Interviewer: The target is a DUF5333 domain-containing protein from Pararhodobacter zhoushanensis: MSIKHAAFGAVVAATLGIAAPVQATSQEEINATLQADPQIWRDLFSLAVADEIRKNCETIEARTLRATGFVLGLYNEARSRGYSRQEIRAFQTADSTETRMRAEVMAYFAEHGVREGAPDTYCALGLSEIAAGSQAGELLRAR

The starting binder is a nanobody: EVQLVESGGGLVQAGGSLRLSCVASGITFLYLIMAWYRQPPGNERDWVATIIGEKIKYADSVKGRFTVSRDNAKNTLYLQMNSLEPEDTATYYCWDFLSDIWGQGTLVTVSS

Modelled complex:
Amino acid sequence: MSIKHAAFGAVVAATLGIAAPVQATSQEEINATLQADPQIWRDLFSLAVADEIRKNCETIEARTLRATGFVLGLYNEARSRGYSRQEIRAFQTADSTETRMRAEVMAYFAEHGVREGAPDTYCALGLSEIAAGSQAGELLRAR
Amino acid sequence: EVQLVESGGGLVQAGGSLRLSCVASGITFLYLIMAWYRQPPGNERDWVATIIGEKIKYADSVKGRFTVSRDNAKNTLYLQMNSLEPEDTATYYCWDFLSDIWGQGTLVTVSS
């Protein structure tokens, strides 16, 4: 159980001395928590890798139904931890999230021979991910 | 801050055309399911079109006149509206299924 589920609520504090909203969890704390979550972060990373491959490789496309289910699963997991849809969206689009994600994706691509401006290197990685059945590869198919 | 931003509304003569844009931020896979809605003055919000990945469905009232498209590089959803009629006058909203977030809306006025 997340410590955040136990800590908050002005109404709660007024009734039992149960953890008061003396602190509302800030969006910055939510972002940091979700960025540090191994499952959430790995899933988001897989989406980012697949997204970048399909945008730069004309012969690889999204498996739309599979990707929709995957993204719904990610949202449902974060929702089950007590975050609102709006808080999850704010995490996804936060500058700190995007900066960290970009750095990690770029490092992954460099490790696997991807070069900016060279679509065939994105296609090669995409085919490799599909063949390996990785999380990212499961979101993609060759046309 | 607002994560969906509509633009392109305005005043147009009947029979004219407008192109609405809805800009989203972040990973484009996160916006696989989006929709356009409209709210005519004094009325409830009506469904216009839904996009799921590359598949698009339209309300009967706009089919053949409106076209949805998406530019993944710009993370932008478009609504091309042709053969506009006065009954198309409304505030148009884009909506993201996953987050249940609406844009601020853009007003389209079609004069006869």

How does it sit?

Designer: It lies against the target's helices using two loops. In CDR1, Ile27 and Phe29 cover a patch around target Leu47 and Asp51, while Tyr31 hydrogen-bonds to target Arg89. In CDR3, Leu98 rests on target Val71, Leu72 and Tyr75, and the backbone bonds to target Arg85. Numbering is sequential along each chain, not an antibody scheme. Every structure and outcome here is a computed prediction rather than a laboratory measurement.

Interviewer: What does Phe29Leu do in CDR1?

Designer: It is predicted to strengthen binding, and this design becomes the template for further changes. Leucine gives up target Ala62 and Ala67 but keeps Leu47, Ala50, Asp51 and Arg54, including the backbone hydrogen bond to Asp51. Binder Thr28 also gains target Lys55. A smaller hydrophobic side chain may settle more easily here.

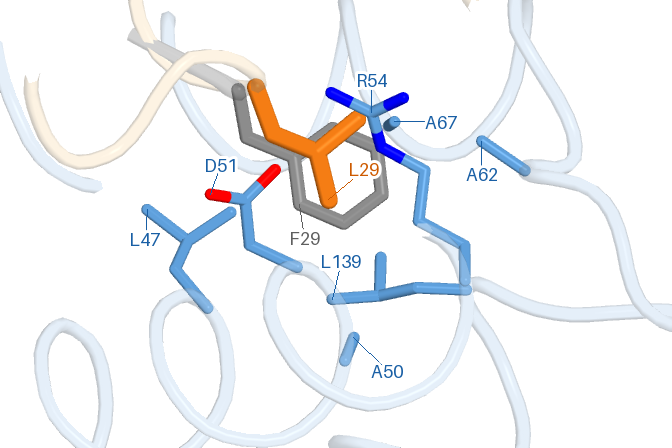
Phe29Leu, with the old side chain gray, the new one orange, and target residues including Leu47, Asp51 and Arg54 blue. The close-ups each come from a single predicted structure, whose polar contacts are dashed; only those that persist from model to model count as bonds in the text.

Interviewer: And Ser99Gly, in CDR3?

Designer: That comes out ahead in the prediction and is kept. Neither residue does more than graze the target, but binder Asp96 gains a salt bridge to target Arg89, which also picks up a backbone hydrogen bond with binder Leu30 and packing from Tyr31. A few contacts elsewhere disappear. Glycine perhaps lets both loops close around the arginine.

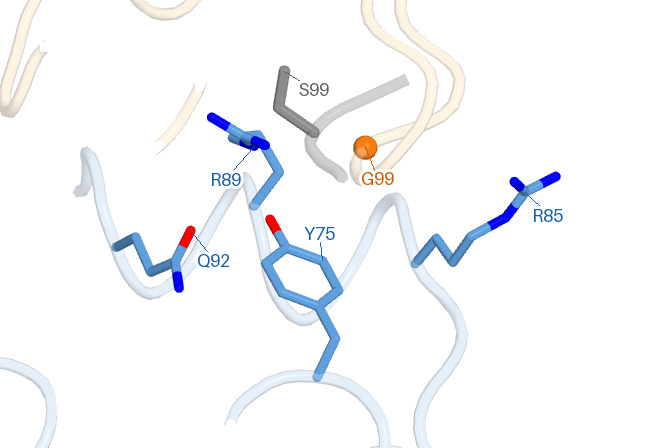
Ser99Gly beside target Tyr75, Arg85, Arg89 and Gln92.

Interviewer: How about Ile52Leu, in CDR2?

Designer: It is predicted to be neutral, so the template keeps isoleucine. That residue has no consistent contact, and leucine only brushes target Thr64 and Thr68, probably too lightly to matter.

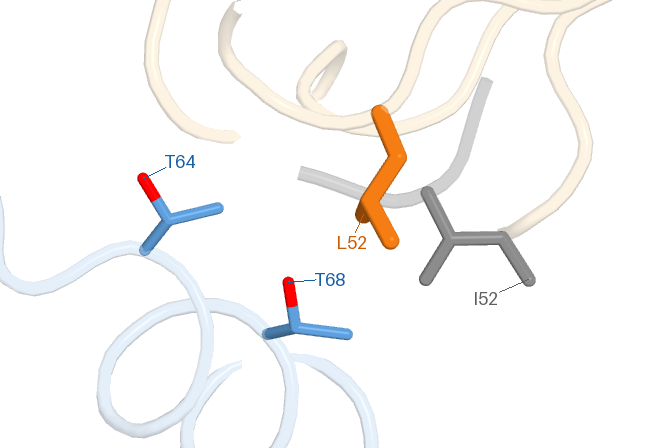
Ile52Leu near target Thr64 and Thr68.

Interviewer: What happens with Tyr31Phe in CDR1?

Designer: Predicted binding weakens sharply. Either ring lies against target Arg89, but binder Leu29 loses its contact with target Ala50 and its backbone bond to Asp51. The tyrosine hydroxyl may help position the loop, though the contacts at position 31 do not show how.

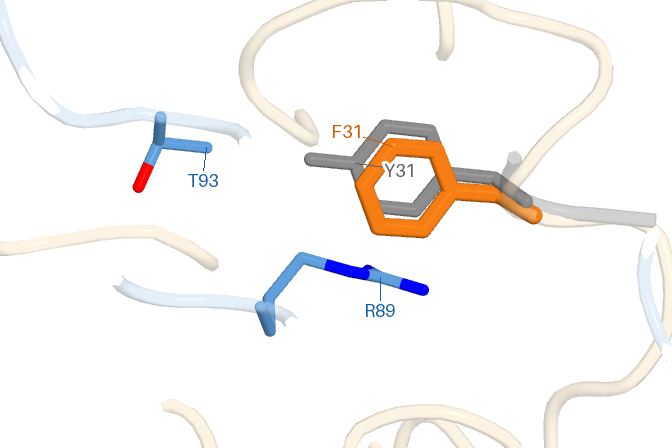
Tyr31Phe with target Arg89 and Thr93.

Interviewer: And Leu29Glu?

Designer: It is a far poorer predicted binder. Leucine sits against target Leu47, Ala50, Asp51 and Arg54, whereas this design cannot be placed reliably. A negative charge plausibly fits badly beside nonpolar side chains and an aspartate, even with an arginine nearby.

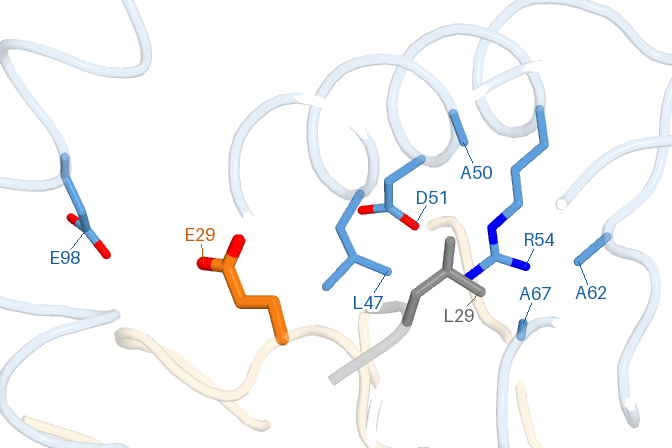
Leu29Glu laid onto the template's pose, with target Leu47, Asp51 and Arg54.

Interviewer: What about Glu54Tyr in CDR2 together with Asp96Pro in CDR3?

Designer: The pair is predicted to be strongly deleterious, and no dependable pose emerges. Binder Glu54 has no stable contact to lose, but Asp96 supplies the salt bridge to target Arg89. Proline removes that charge and constrains the backbone, making it a plausible cause, although neither change is tested alone.

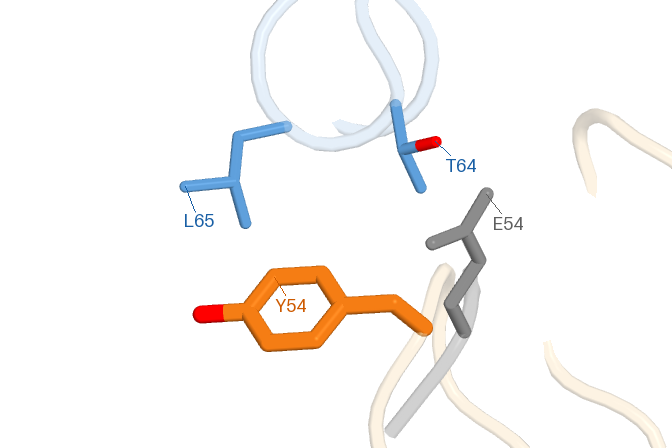
Glu54Tyr laid onto the template's pose, near target Thr64 and Leu65.

Interviewer: How does Leu29Thr fare?

Designer: It falls far behind in the prediction, with its placement uncertain. Threonine is shorter, polar and branched close to the backbone, so it probably cannot cover target Leu47 and Ala50 as leucine does.

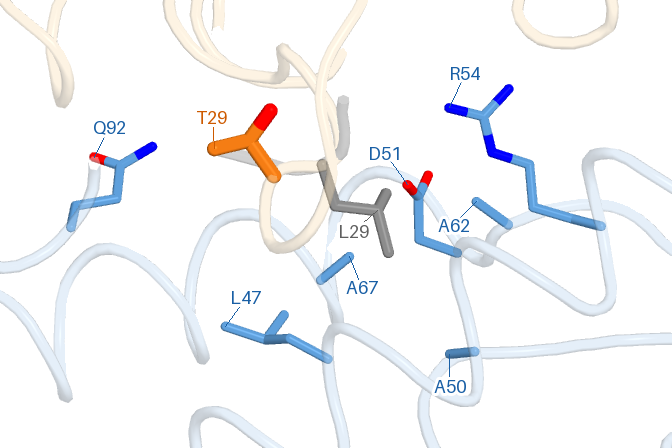
Leu29Thr with target Leu47, Ala50, Asp51 and Arg54.

Interviewer: And Leu29Arg?

Designer: That is predicted to diminish binding greatly, and there is no trustworthy pose to read contacts from. Arginine could in principle pair with target Asp51, but target Arg54 borders the same site. With both charges faring badly, leucine's nonpolar packing seems to be what counts.

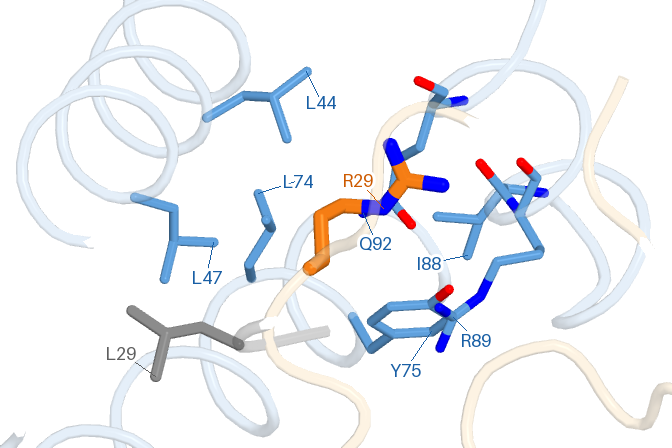
Leu29Arg laid onto the template's pose, with target Leu44, Leu47, Tyr75 and Arg89.

Interviewer: What does Gly26Arg do in CDR1?

Designer: Predicted binding is essentially unchanged, so glycine stays. Glycine only skims target Glu98. Arginine makes a backbone hydrogen bond to target Lys55, and some contacts appear elsewhere, but its charge comes close to target Arg102. The gains and the repulsion may cancel.

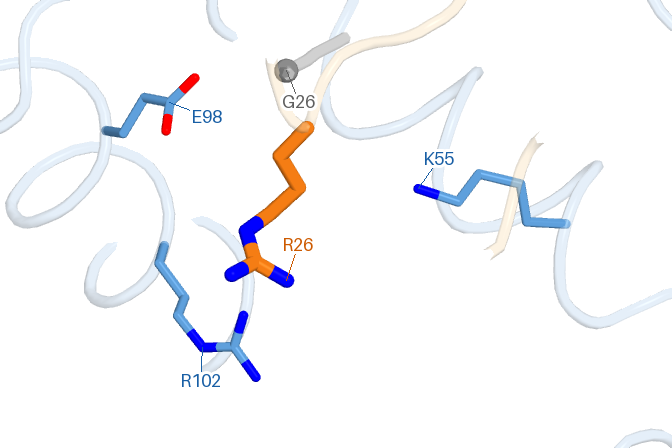
Gly26Arg among target Lys55, Glu98 and Arg102.

Interviewer: And next door, Ile27Phe?

Designer: This is a much poorer predicted binder. Isoleucine touches target Leu44, Leu47, Ala48 and Asp51, while phenylalanine retains only Ala48. Binder Leu30 and Tyr31 also lose contacts with target Arg89. The rigid ring seems a poor shape for this helix surface, despite being hydrophobic.

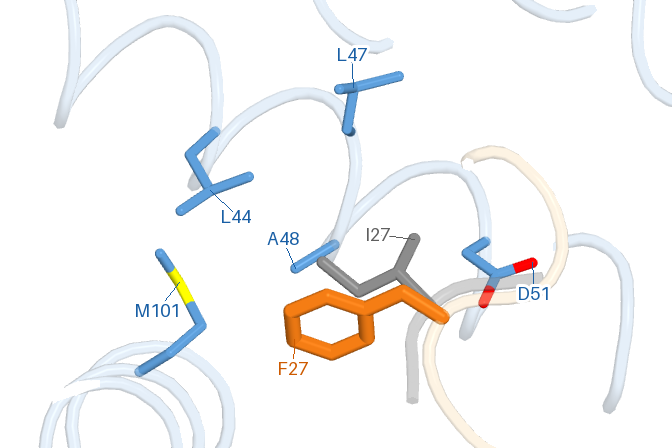
Ile27Phe with target Leu44, Leu47, Ala48 and Asp51.

Interviewer: What about Leu29Tyr?

Designer: It is predicted to weaken binding. Tyrosine keeps leucine's packing partners, reaches target Ala62 and Ala67 like the original phenylalanine, and hydrogen-bonds to the backbone of target Leu139. However, the backbone bond to target Asp51 is gone. Aromatic rings appear to be tolerated here, but to fit less well than leucine.

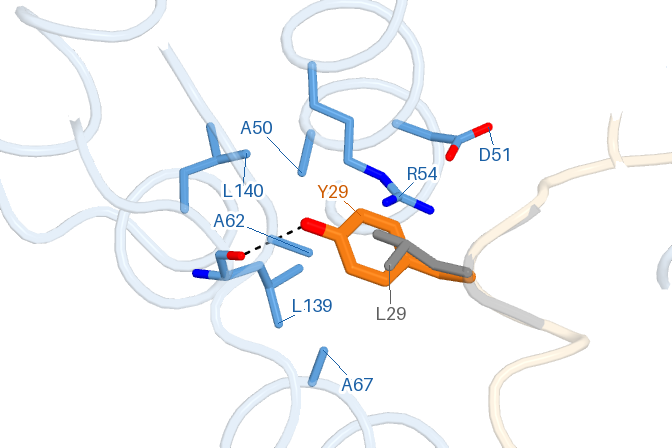
Leu29Tyr with target Asp51, Ala62, Ala67 and Leu139.

Interviewer: How does Leu32Ile, also in CDR1, turn out?

Designer: The change is predicted to boost binding and joins the template. Both residues rest on target Ala67 and Thr68, so the contacts do not explain the gain. Branching nearer the backbone might steady the loop.

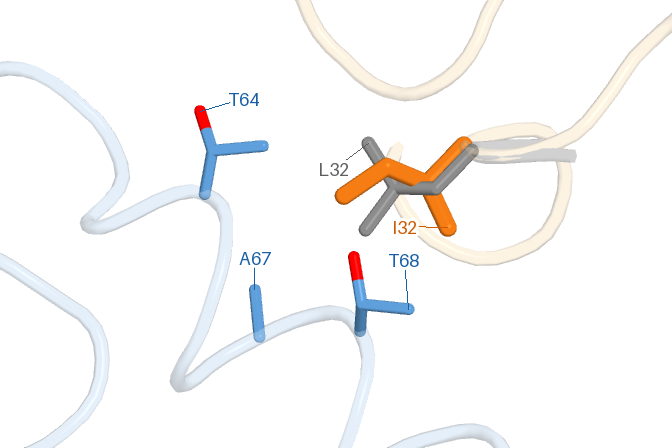
Leu32Ile beside target Thr64, Ala67 and Thr68.

Interviewer: What of Tyr31Asp combined with Asp100Glu in CDR3?

Designer: Together they come out far behind in the prediction. Each gains a salt bridge, Asp31 with target Arg89 and Glu100 with target Arg85. Yet the tyrosine's packing goes, as do the backbone bonds from binder Leu30 and Phe97 to those arginines. The new charge pairs may not repay those losses, though the blame cannot be assigned to either change.

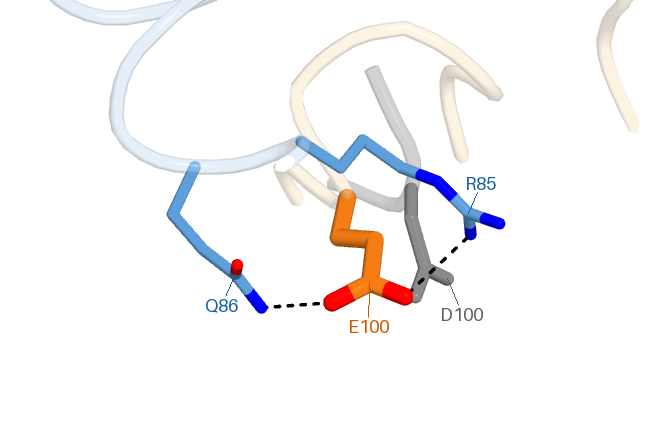
Asp100Glu with target Arg85 and Gln86.

Interviewer: And Leu98Ile with Gly99Ser, both in CDR3?

Designer: They are predicted to weaken binding substantially. Isoleucine keeps target Val71 and Tyr75 but loses Leu72, while serine hardly meets the target. Binder Leu30, Tyr31 and Asp96 lose the contacts with target Arg89 that arrived with glycine. That suggests restoring serine contributes, but isoleucine may too.

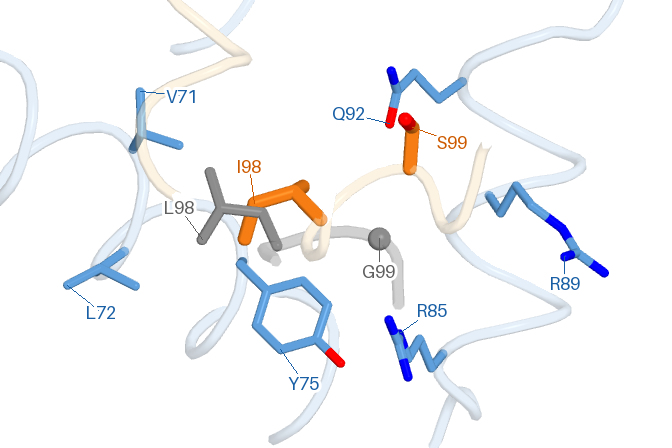
Leu98Ile and Gly99Ser with target Val71, Leu72, Tyr75 and Arg89.

Interviewer: What does Leu30Phe do in CDR1?

Designer: It makes a poorer predicted binder. The ring keeps target Leu47 and Gln92 and adds Leu44, Val71, Leu74 and Tyr75. But the backbone bond to target Arg89 disappears, along with a hydrogen bond from binder Asp100 to target Gln86. Accommodating the ring may pull these polar partners out of line.

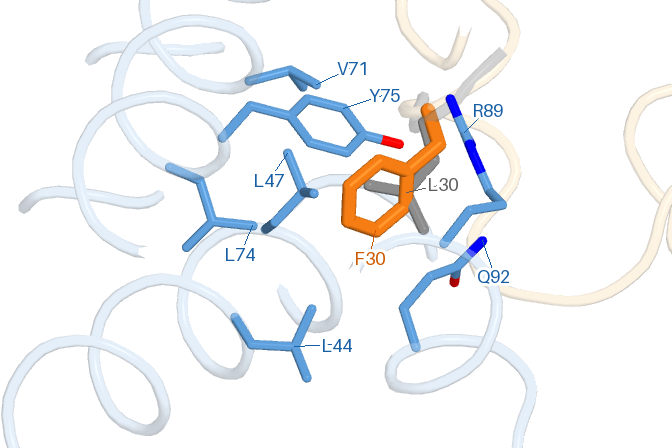
Leu30Phe among target Leu44, Leu47, Tyr75 and Arg89.

Interviewer: And Phe97Tyr, in CDR3?

Designer: It is predicted to be highly deleterious. Tyrosine keeps the backbone bond to target Arg85 and adds packing there and on Leu72, but the nanobody shifts, and its Ile27 leaves target Leu44, Leu47 and Ala48. A local gain seems to cost the other loop its seat.

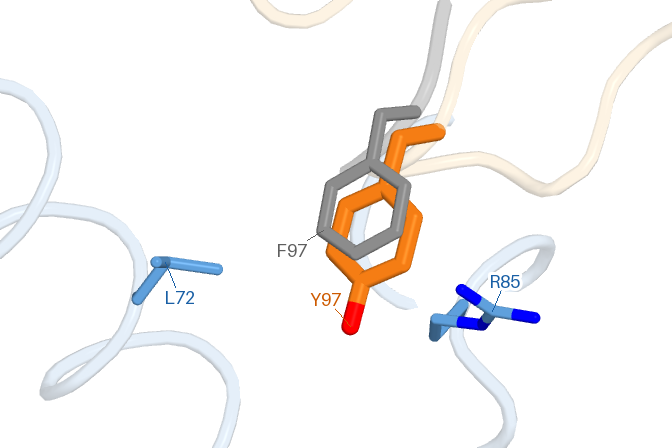
Phe97Tyr beside target Leu72 and Arg85.

Interviewer: How about Thr28Gly in CDR1 with Leu98Phe in CDR3?

Designer: This pair is predicted to be beneficial, and both enter the template. Glycine preserves the backbone bond to target Asp51. Phenylalanine keeps target Val71, Leu72 and Tyr75, adding Thr68 and a backbone bond to Arg85. In the binder's framework, Asn72 and Asn75 gain hydrogen bonds to target Arg54 and Lys55. The ring may fill its patch better while glycine lets the framework approach, but their effects cannot be separated.

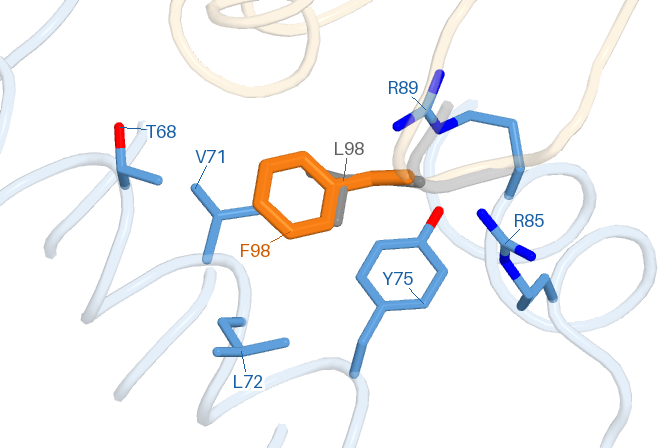
Leu98Phe with target Thr68, Val71, Leu72 and Tyr75.

Interviewer: What happens with Ile32Gln?

Designer: It comes out behind in the prediction, so isoleucine stays. In this template isoleucine touches target Thr64, whereas glutamine meets Ala67, Thr68 and Val71 and hydrogen-bonds to Thr68. The pose moves, and binder Leu30 and Tyr31 lose contacts with target Arg89, which may outweigh the new bond.

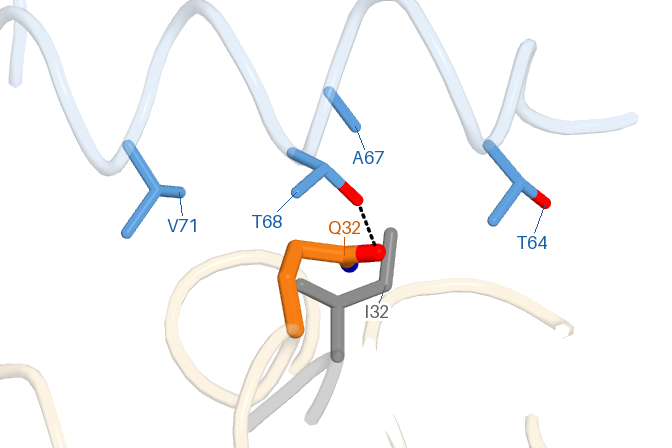
Ile32Gln with target Thr64, Ala67, Thr68 and Val71.

Interviewer: Which design is best overall?

Designer: The one carrying Thr28Gly, Phe29Leu, Leu32Ile, Leu98Phe and Ser99Gly. It is a far better predicted binder than the starting design, with a confidently modelled interface.

Its sequence is: EVQLVESGGGLVQAGGSLRLSCVASGIGLLYIIMAWYRQPPGNERDWVATIIGEKIKYADSVKGRFTVSRDNAKNTLYLQMNSLEPEDTATYYCWDFFGDIWGQGTLVTVSS

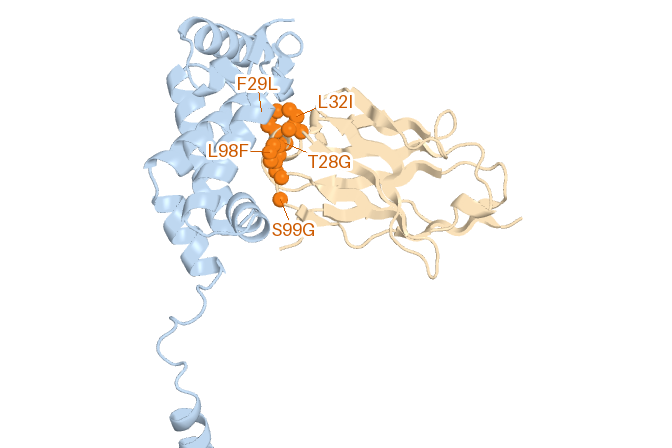
The whole final complex, with the target pale blue, the binder pale orange and side chains that differ from the start as orange spheres.

Interviewer: So what does this target want from a binder?

Designer: The predictions favor medium-sized aliphatic side chains in CDR1: Ile27, Leu29 and Leu30 around target Leu47, and Ile32 near target Thr64, with the loop's backbone bonded to target Asp51. In CDR3 they favor a hydrophobic residue over target Val71, Leu72 and Tyr75, best seen as Phe98 accompanied by Gly28 in CDR1. They also favor keeping binder Phe97 by target Arg85, and surrounding target Arg89 with binder Leu30, Tyr31 and Asp96, apparently helped by Gly99.

They disfavor charged or small polar residues at binder position 29, aromatic rings at 27, 29 and 30, glutamine at 32, and exchanging tyrosine and phenylalanine at 31 or 97. Extra packing or salt bridges tend not to pay in these predictions when they disturb the existing contacts around target Asp51 and Arg89.